Shaping a nanobody against a Clostridia DUF4258 protein

The binder covers a surface made of the target's N-terminus, the end of a helix with its following loop, and neighbouring strands. The target is a DUF4258 domain-containing protein from Clostridia, and the binder is a 117-residue nanobody.

Target sequence: MKLRFTAHAEKQLIERKLDKKLVGETVCNPERIIPQGQDVLIYQKVYKETGKEYLLRVAVKLSGDSHVVLTAYKTSKIKKYGGDKS

Starting binder: QVQLQESGGGLVQPGGSLRLSCAASGSTSNLGPMGWYRQAPGKQRELVAAITRGGRPQYADSVKGRFTISRDNAKNTVYLQMNSLKPEDTAVYYCTAIDSVTLTFYWGQGTQVTVSS

Here is the predicted structure of the unmutated complex.
Amino acid sequence: MKLRFTAHAEKQLIERKLDKKLVGETVCNPERIIPQGQDVLIYQKVYKETGKEYLLRVAVKLSGDSHVVLTAYKTSKIKKYGGDKS
Amino acid sequence: QVQLQESGGGLVQPGGSLRLSCAASGSTSNLGPMGWYRQAPGKQRELVAAITRGGRPQYADSVKGRFTISRDNAKNTVYLQMNSLKPEDTAVYYCTAIDSVTLTFYWGQGTQVTVSS
């Protein structure tokens, strides 16, 4: 089943100026996958823009057999979420 | 398309061990994360373990220290070594994989693991 986005998630990506391509890249090639409760996984990867690092975090819900992006966001709090590369 | 085939399930006594394998076939050149979920009767499917293409594992709290996920990218195969098995580990175990080009999640058909004396 193909990765899907909620309408809310699509709106958030536009508002946050996040590229769907980058969200897809993070889900497919994460540095870490972190459980968040019973049915949500956080896929995350560190990216570098203009000399600064940020962690992209993508929340994906398992609903039946479907995987649905609920939200995605950048954060500079990389250590808080275990996002350092070491 | 990708097909996933699990093997290695069975009946084992508490404290015993099993090793699950899941081989991917078909268009496998772009597989990213792989993993294992399990589902007991009447319960929701839950994550057991996941592993990135680079080999970084993640485990559910209930299995940490007892289960080890690994993968062989040359064989497109993911493994779950299950030690110190408990009756609460009884479930159907499903393999999953993500194709990085199509953003498609695949599921295997599952293999039964039963832990009982």
């Amino acid at each position: 089943m193909k990765l899907r986005f909620t309408a809310h998630a699509e709106k958030q990506l536009i508002e946050r100026k996040l590229d769907k391509k980058l969200v897809g890249e993070t889900v497919c090639n994460p540095e870490r996958i972190i459980p968040q409760g019973q049915d949500v996984l956080i896929y995350q990867k560190v990216y570098k823009e203009t000399g600064k690092e940020y962690l992209l975090r993508v929340a994906v819900k398992l609903s039946g057999d479907s995987h649905v992006v609920l939200t995605a966001y950048k954060t500079s709090k990389i250590k808080k979420y275990g996002g350092d590369k070491s | 398309q990708v097909q996933l085939q699990e093997s290695g399930g069975g009946l084992v006594q508490p404290g015993g061990s099993l090793r699950l394998s899941c081989a991917a076939s078909g268009s496998t050149s772009n597989l990213g994360p792989m993993g294992w979920y399990r589902q007991a009767p009447g319960k929701q499917r839950e994550l057991v373990a996941a592993i990135t293409r680079g080999g970084r594992p993640q485990y559910a709290d209930s299995v940490k220290g007892r289960f080890t996920i690994s993968r062989d990218n040359a064989k497109n195969t993911v493994y779950l070594q299950m030690n110190s098995l408990k009756p609460e580990d009884t479930a159907v175990y499903y393999c999953t994989a993500i194709d990085s080009v199509t953003l498609t999640f695949y599921w295997g058909q599952g293999t039964q693991v039963t832990v009982s004396s």

Numbering is sequential along each chain, with no antibody scheme. Every structure and binding outcome here is computed, not measured. Each mutant is made from the running best and compared with it.

In CDR1, G32 grazes target C28, while Q58 in CDR2 rests on target I33 and P35. Is the G32→A/Q58→N variant worse at binding than the starting design? Prediction: No, it's better, and it becomes the running best. A32 still grazes C28. N58 packs on target R32 and I33 and hydrogen-bonds to the I33 backbone, and binder R56 gains target E31. The shorter amide may fit this strand better, though neither mutation is tested alone.

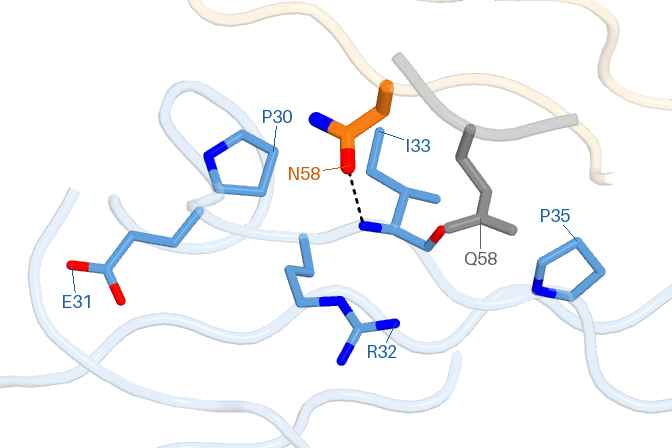
Q58→N beside target R32, I33 and P35, with the old side chain gray, the new one orange and target residues blue. Each close-up shows one of several predicted models, with close polar atoms joined by dashes; some don't hold up in repeat predictions, and the text doesn't count them.

N58 holds that bond to target I33. In CDR3, F105 packs on target L3 and H67 and pairs backbones with M1. What consequence does N58→Y/F105→N have for binding? Prediction: Binding becomes much weaker. No reliable pose emerges, so contacts cannot explain the loss.

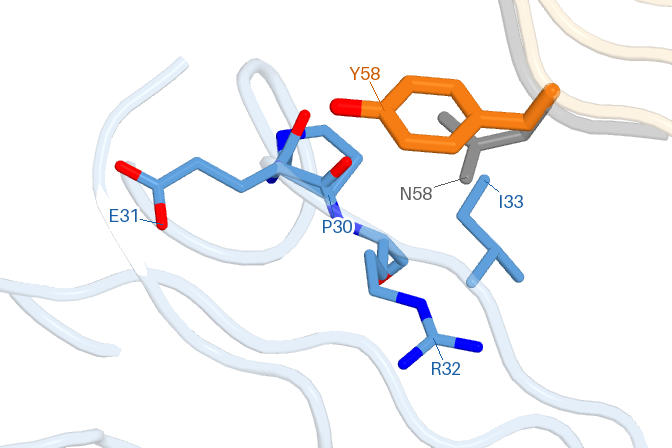
N58→Y laid onto the earlier pose, near target P30, E31, R32 and I33.

S100 in CDR3 touches target C28, and F105 lies against target L3 and H67. Could S100→T/F105→L weaken the interaction? Prediction: Yes, it likely weakens it greatly. T100 keeps C28. L105 keeps the M1 bond and H67 but loses L3, and binder W107 loses H67. Leucine is hydrophobic, but may lack the reach of the ring.

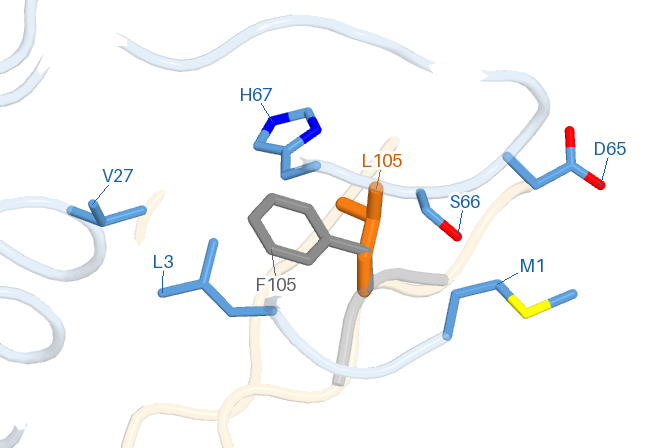
F105→L among target M1, L3, V27 and H67.

N58 sits on target R32 and I33, and T104 in CDR3 brushes target M1 and K2. Is the binder worse after N58→W/T104→M than the running best? Prediction: Yes, it binds far worse. W58 keeps the I33 bond and trades R32 for P35, while M104 packs on M1 and K2. These contacts do not explain the drop.

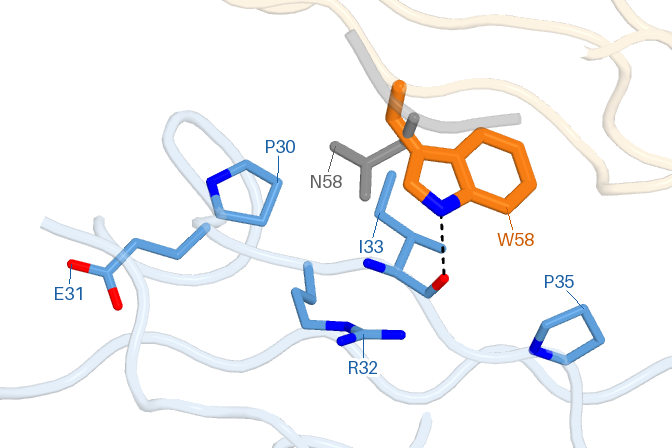
N58→W beside target R32, I33 and P35.

R56 in CDR2 leans on target E31, and F105 on target L3 and H67. Would R56→Y/F105→L make the binder better? Prediction: Probably not; it looks much worse. Y56 only skims target E31 and K85. L105 again loses L3, and binder W107 again loses H67, which casts suspicion on the shared leucine.

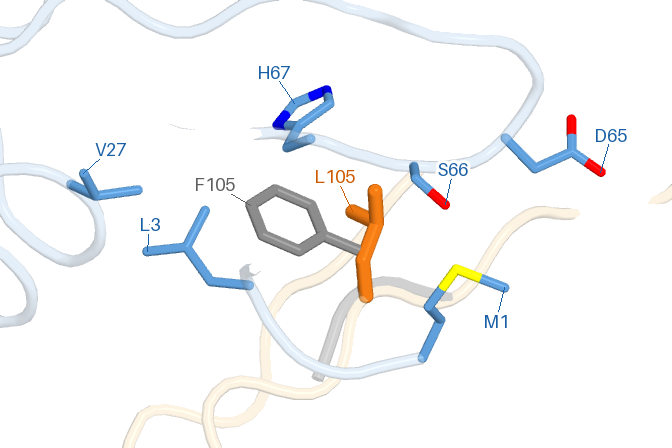
F105→L with target M1, L3, V27, D65, S66 and H67.

P33 in CDR1 packs on target C28, and F105 spans target L3 and H67. Is the P33→A/F105→K variant worse at binding than the running best? Prediction: Yes, far worse. The model cannot place it with confidence. A charge beside target L3 could be costly, but the alanine may contribute too.

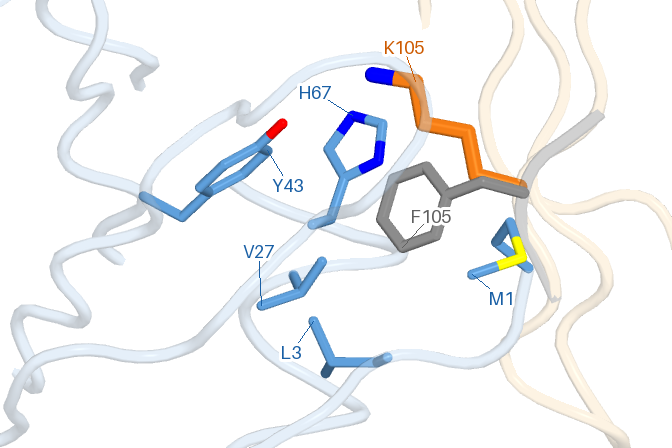
F105→K laid onto the earlier pose, near target L3, V27, Y43 and H67.

T102 in CDR3 barely reaches target K2, while F105 meets target M1, L3 and H67. What does T102→E/F105→N do to binding? Prediction: Binding becomes weaker. E102 forms no salt bridge with K2. N105 keeps only the M1 backbone bond, and binder W107 loses H67, suggesting that backbone pairing cannot replace ring packing. The earlier N105 mutant fares worse still, so its Y58 may add a penalty.

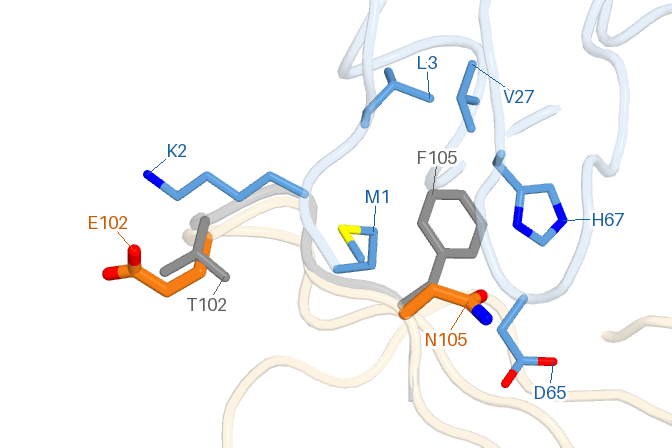
T102→E/F105→N near target M1, K2, L3 and H67.

S100 rests on target C28, and T104 lightly touches target M1 and K2. Could S100→W/T104→Q weaken the interaction? Prediction: Yes, probably by a lot. No dependable pose is found. Tryptophan may be too large here, but its effect cannot be separated from the glutamine's.

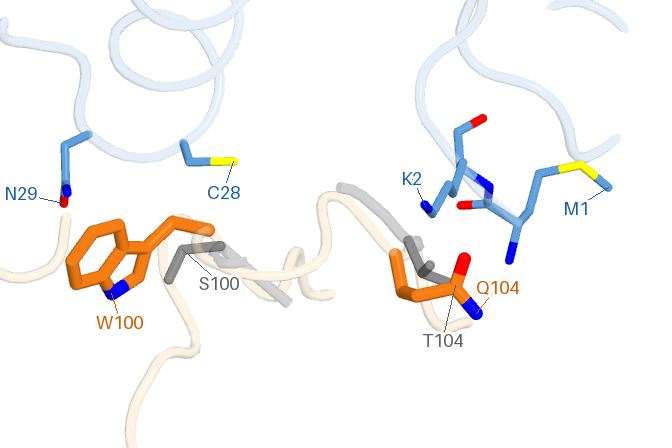
S100→W/T104→Q near target M1, K2, C28 and N29.

N58 bonds to target I33, and F105 packs on target L3 and H67. Does the binder bind worse after N58→L/F105→H? Prediction: Yes, much worse. Its placement is uncertain, leaving no contacts to interpret. Histidine retains a ring but is smaller and more polar, which may suit this patch poorly.

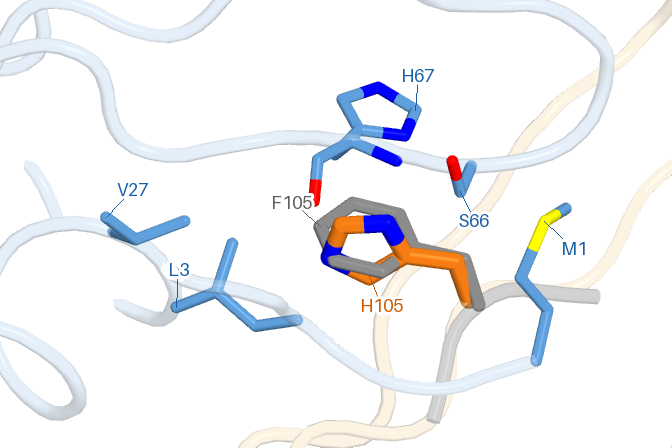
F105→H near target M1, L3, V27 and H67.

P33 lies on target C28, and N58 on target R32 and I33. Would P33→L/N58→G make the binder better? Prediction: Probably yes, by a wide margin, and it becomes the running best. L33 pairs backbones with target C28 and packs on C28 and P30. Binder A32 and I98 now pack on C28, and F105 reaches target V27, while G58 has no stable contact. Unlike proline, leucine has a backbone NH to donate, which plausibly seats the loop better. Removing the side chain at 58 may also help.

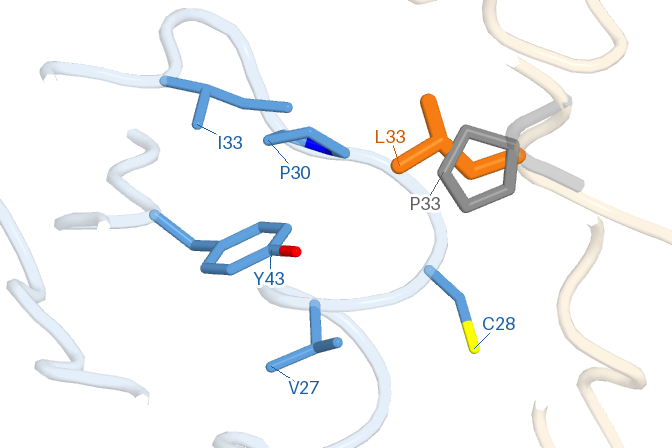
P33→L beside target V27, C28, P30, I33 and Y43.

T52 in CDR2 now packs on target N29, and I98 in CDR3 on target C28. Is the T52→Y/I98→V variant worse at binding than the running best? Prediction: Yes, far worse. The model finds no convincing arrangement. Tyrosine crowding the target loop is one possible cause, though valine is not cleared.

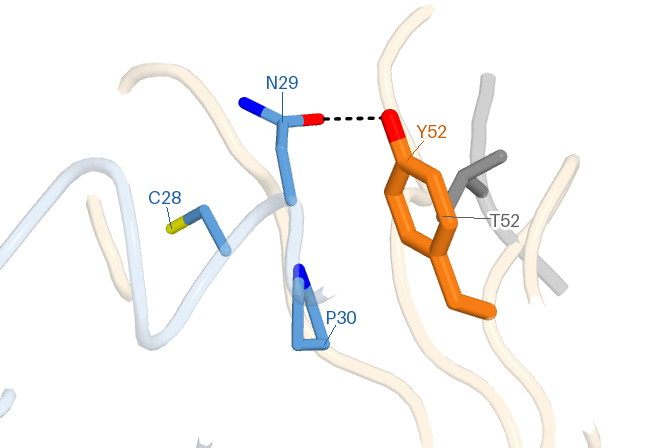
T52→Y near target C28, N29 and P30.

T52 contacts target N29, and R56 contacts target E31. What consequence does T52→S/R56→P have for binding? Prediction: Binding becomes weaker. S52 only grazes target C28, N29 and P30, and P56 grazes E31 and K85. Binder L33 gains target I33, but apparently not enough to offset the looser CDR2 packing.

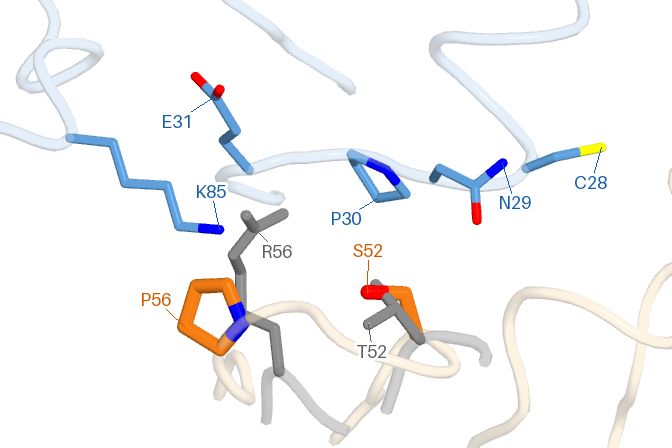
T52→S/R56→P near target C28, N29, P30, E31 and K85.

I98 and S100 both pack on target C28. Could I98→T/S100→H weaken the interaction? Prediction: Unlikely; it should strengthen it, and this mutant becomes the running best. T98 keeps the packing and adds a hydrogen bond to the C28 backbone, while H100 packs on target N29. Binder A32 shifts from C28 to N29, L33 trades its C28 packing for target I33 and Y43, and Y37 loses target L41. Helix ends expose backbone carbonyls, so a hydroxyl may suit this spot, though the pair shares the credit.

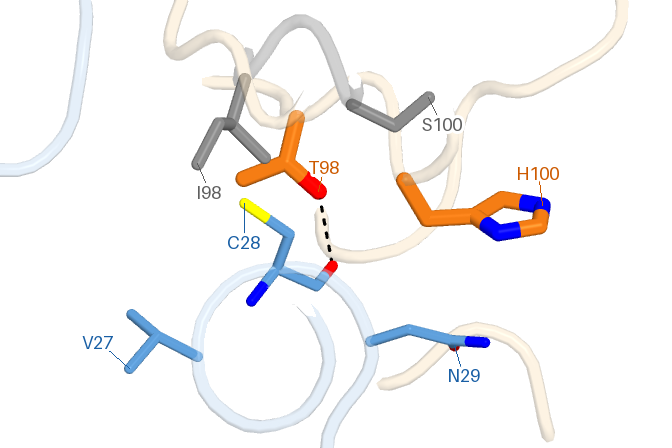
I98→T/S100→H beside target V27, C28 and N29.

In CDR2, R53 brushes target N29 and G58 brushes target I33. Is the binder worse after R53→I/G58→N than the running best? Prediction: Yes, it binds worse. I53 remains peripheral. N58 restores its packing and hydrogen bond with target I33, but binder L33 loses target Y43. A side chain at 58 may interfere with the seating of L33, although I53 could also be responsible.

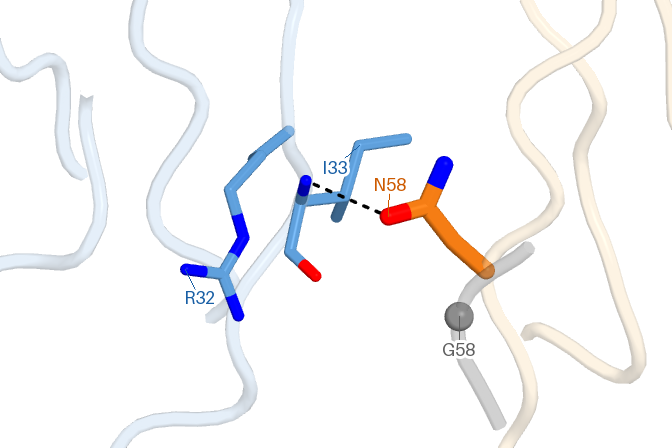
G58→N beside target R32 and I33.

R53 hardly contacts target N29, and the T102 backbone hydrogen-bonds to target K2. Would R53→S/T102→Y make the binder better? Prediction: Probably not; it looks about the same, and the running best stays. S53 gains a hydrogen bond to N29 without evident benefit. Y102 keeps the K2 bond, as a backbone contact need not depend on the side chain.

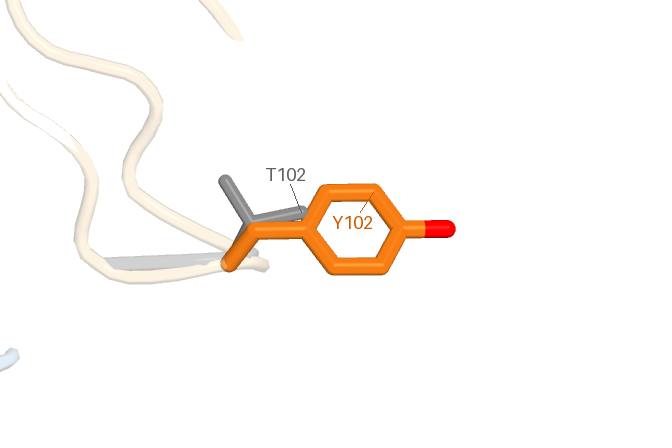
T102→Y, with no target residue close enough to be drawn.

T104 skims target M1, K2 and C28. F105 pairs backbones with target M1 and packs on K2, L3, V27, C28 and H67. Is the T104→G/F105→Y variant worse at binding than the running best? Prediction: Yes, worse. G104 just grazes C28. Y105 packs on M1 and H67 and hydrogen-bonds to H67, but loses the other packing and the M1 backbone bond. Binder T102 loses its K2 bond, and W107 loses target H67 and its bond to D65. The added hydroxyl may displace the ring, or glycine may loosen the loop.

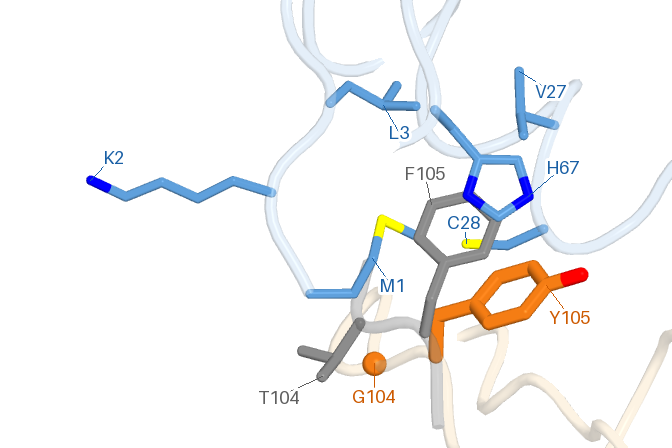
T104→G/F105→Y among target M1, K2, L3, V27, C28 and H67.

The best design overall carries G32→A/P33→L/Q58→G/I98→T/S100→H. It is predicted to bind far better than the start, with a confidently modelled interface.

Final binder: QVQLQESGGGLVQPGGSLRLSCAASGSTSNLALMGWYRQAPGKQRELVAAITRGGRPGYADSVKGRFTISRDNAKNTVYLQMNSLKPEDTAVYYCTATDHVTLTFYWGQGTQVTVSS

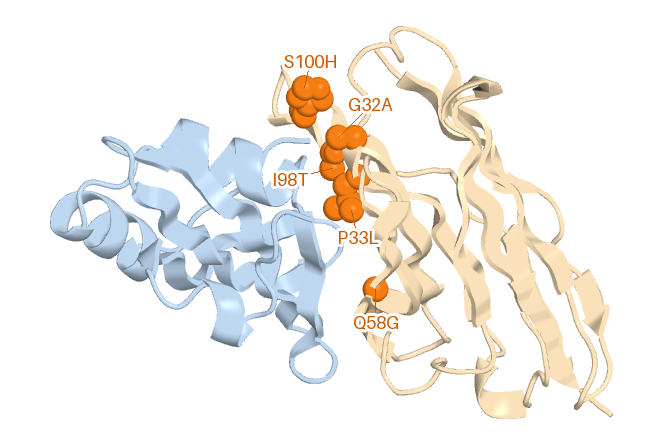
The whole final complex, with the target pale blue, the binder pale orange and side chains that differ from the start as orange spheres.

The predictions favor a binder that grips the backbone of target C28 and packs around it. Leucine at binder 33 offers a backbone bond there and hydrophobic contact with target P30, I33 and Y43. Threonine at 98 adds a hydroxyl, and A32 and H100 cover target N29. Phenylalanine is favored at 105, against target L3, V27 and H67: every mutant replacing it is predicted to bind worse, though each carries a second mutation. Binder L103 on the target helix, and framework Y37, R45, L47 and W107 around target L41, L62 and H67, complete the interface but are never varied.

The predictions also favor keeping T52 and R56 and leaving 58 as glycine, while 53 and 102 appear more tolerant. They argue against bulk at 52 or 58, tryptophan at 100, and smaller or more polar residues at 105, with the caution that all of these are judged in pairs.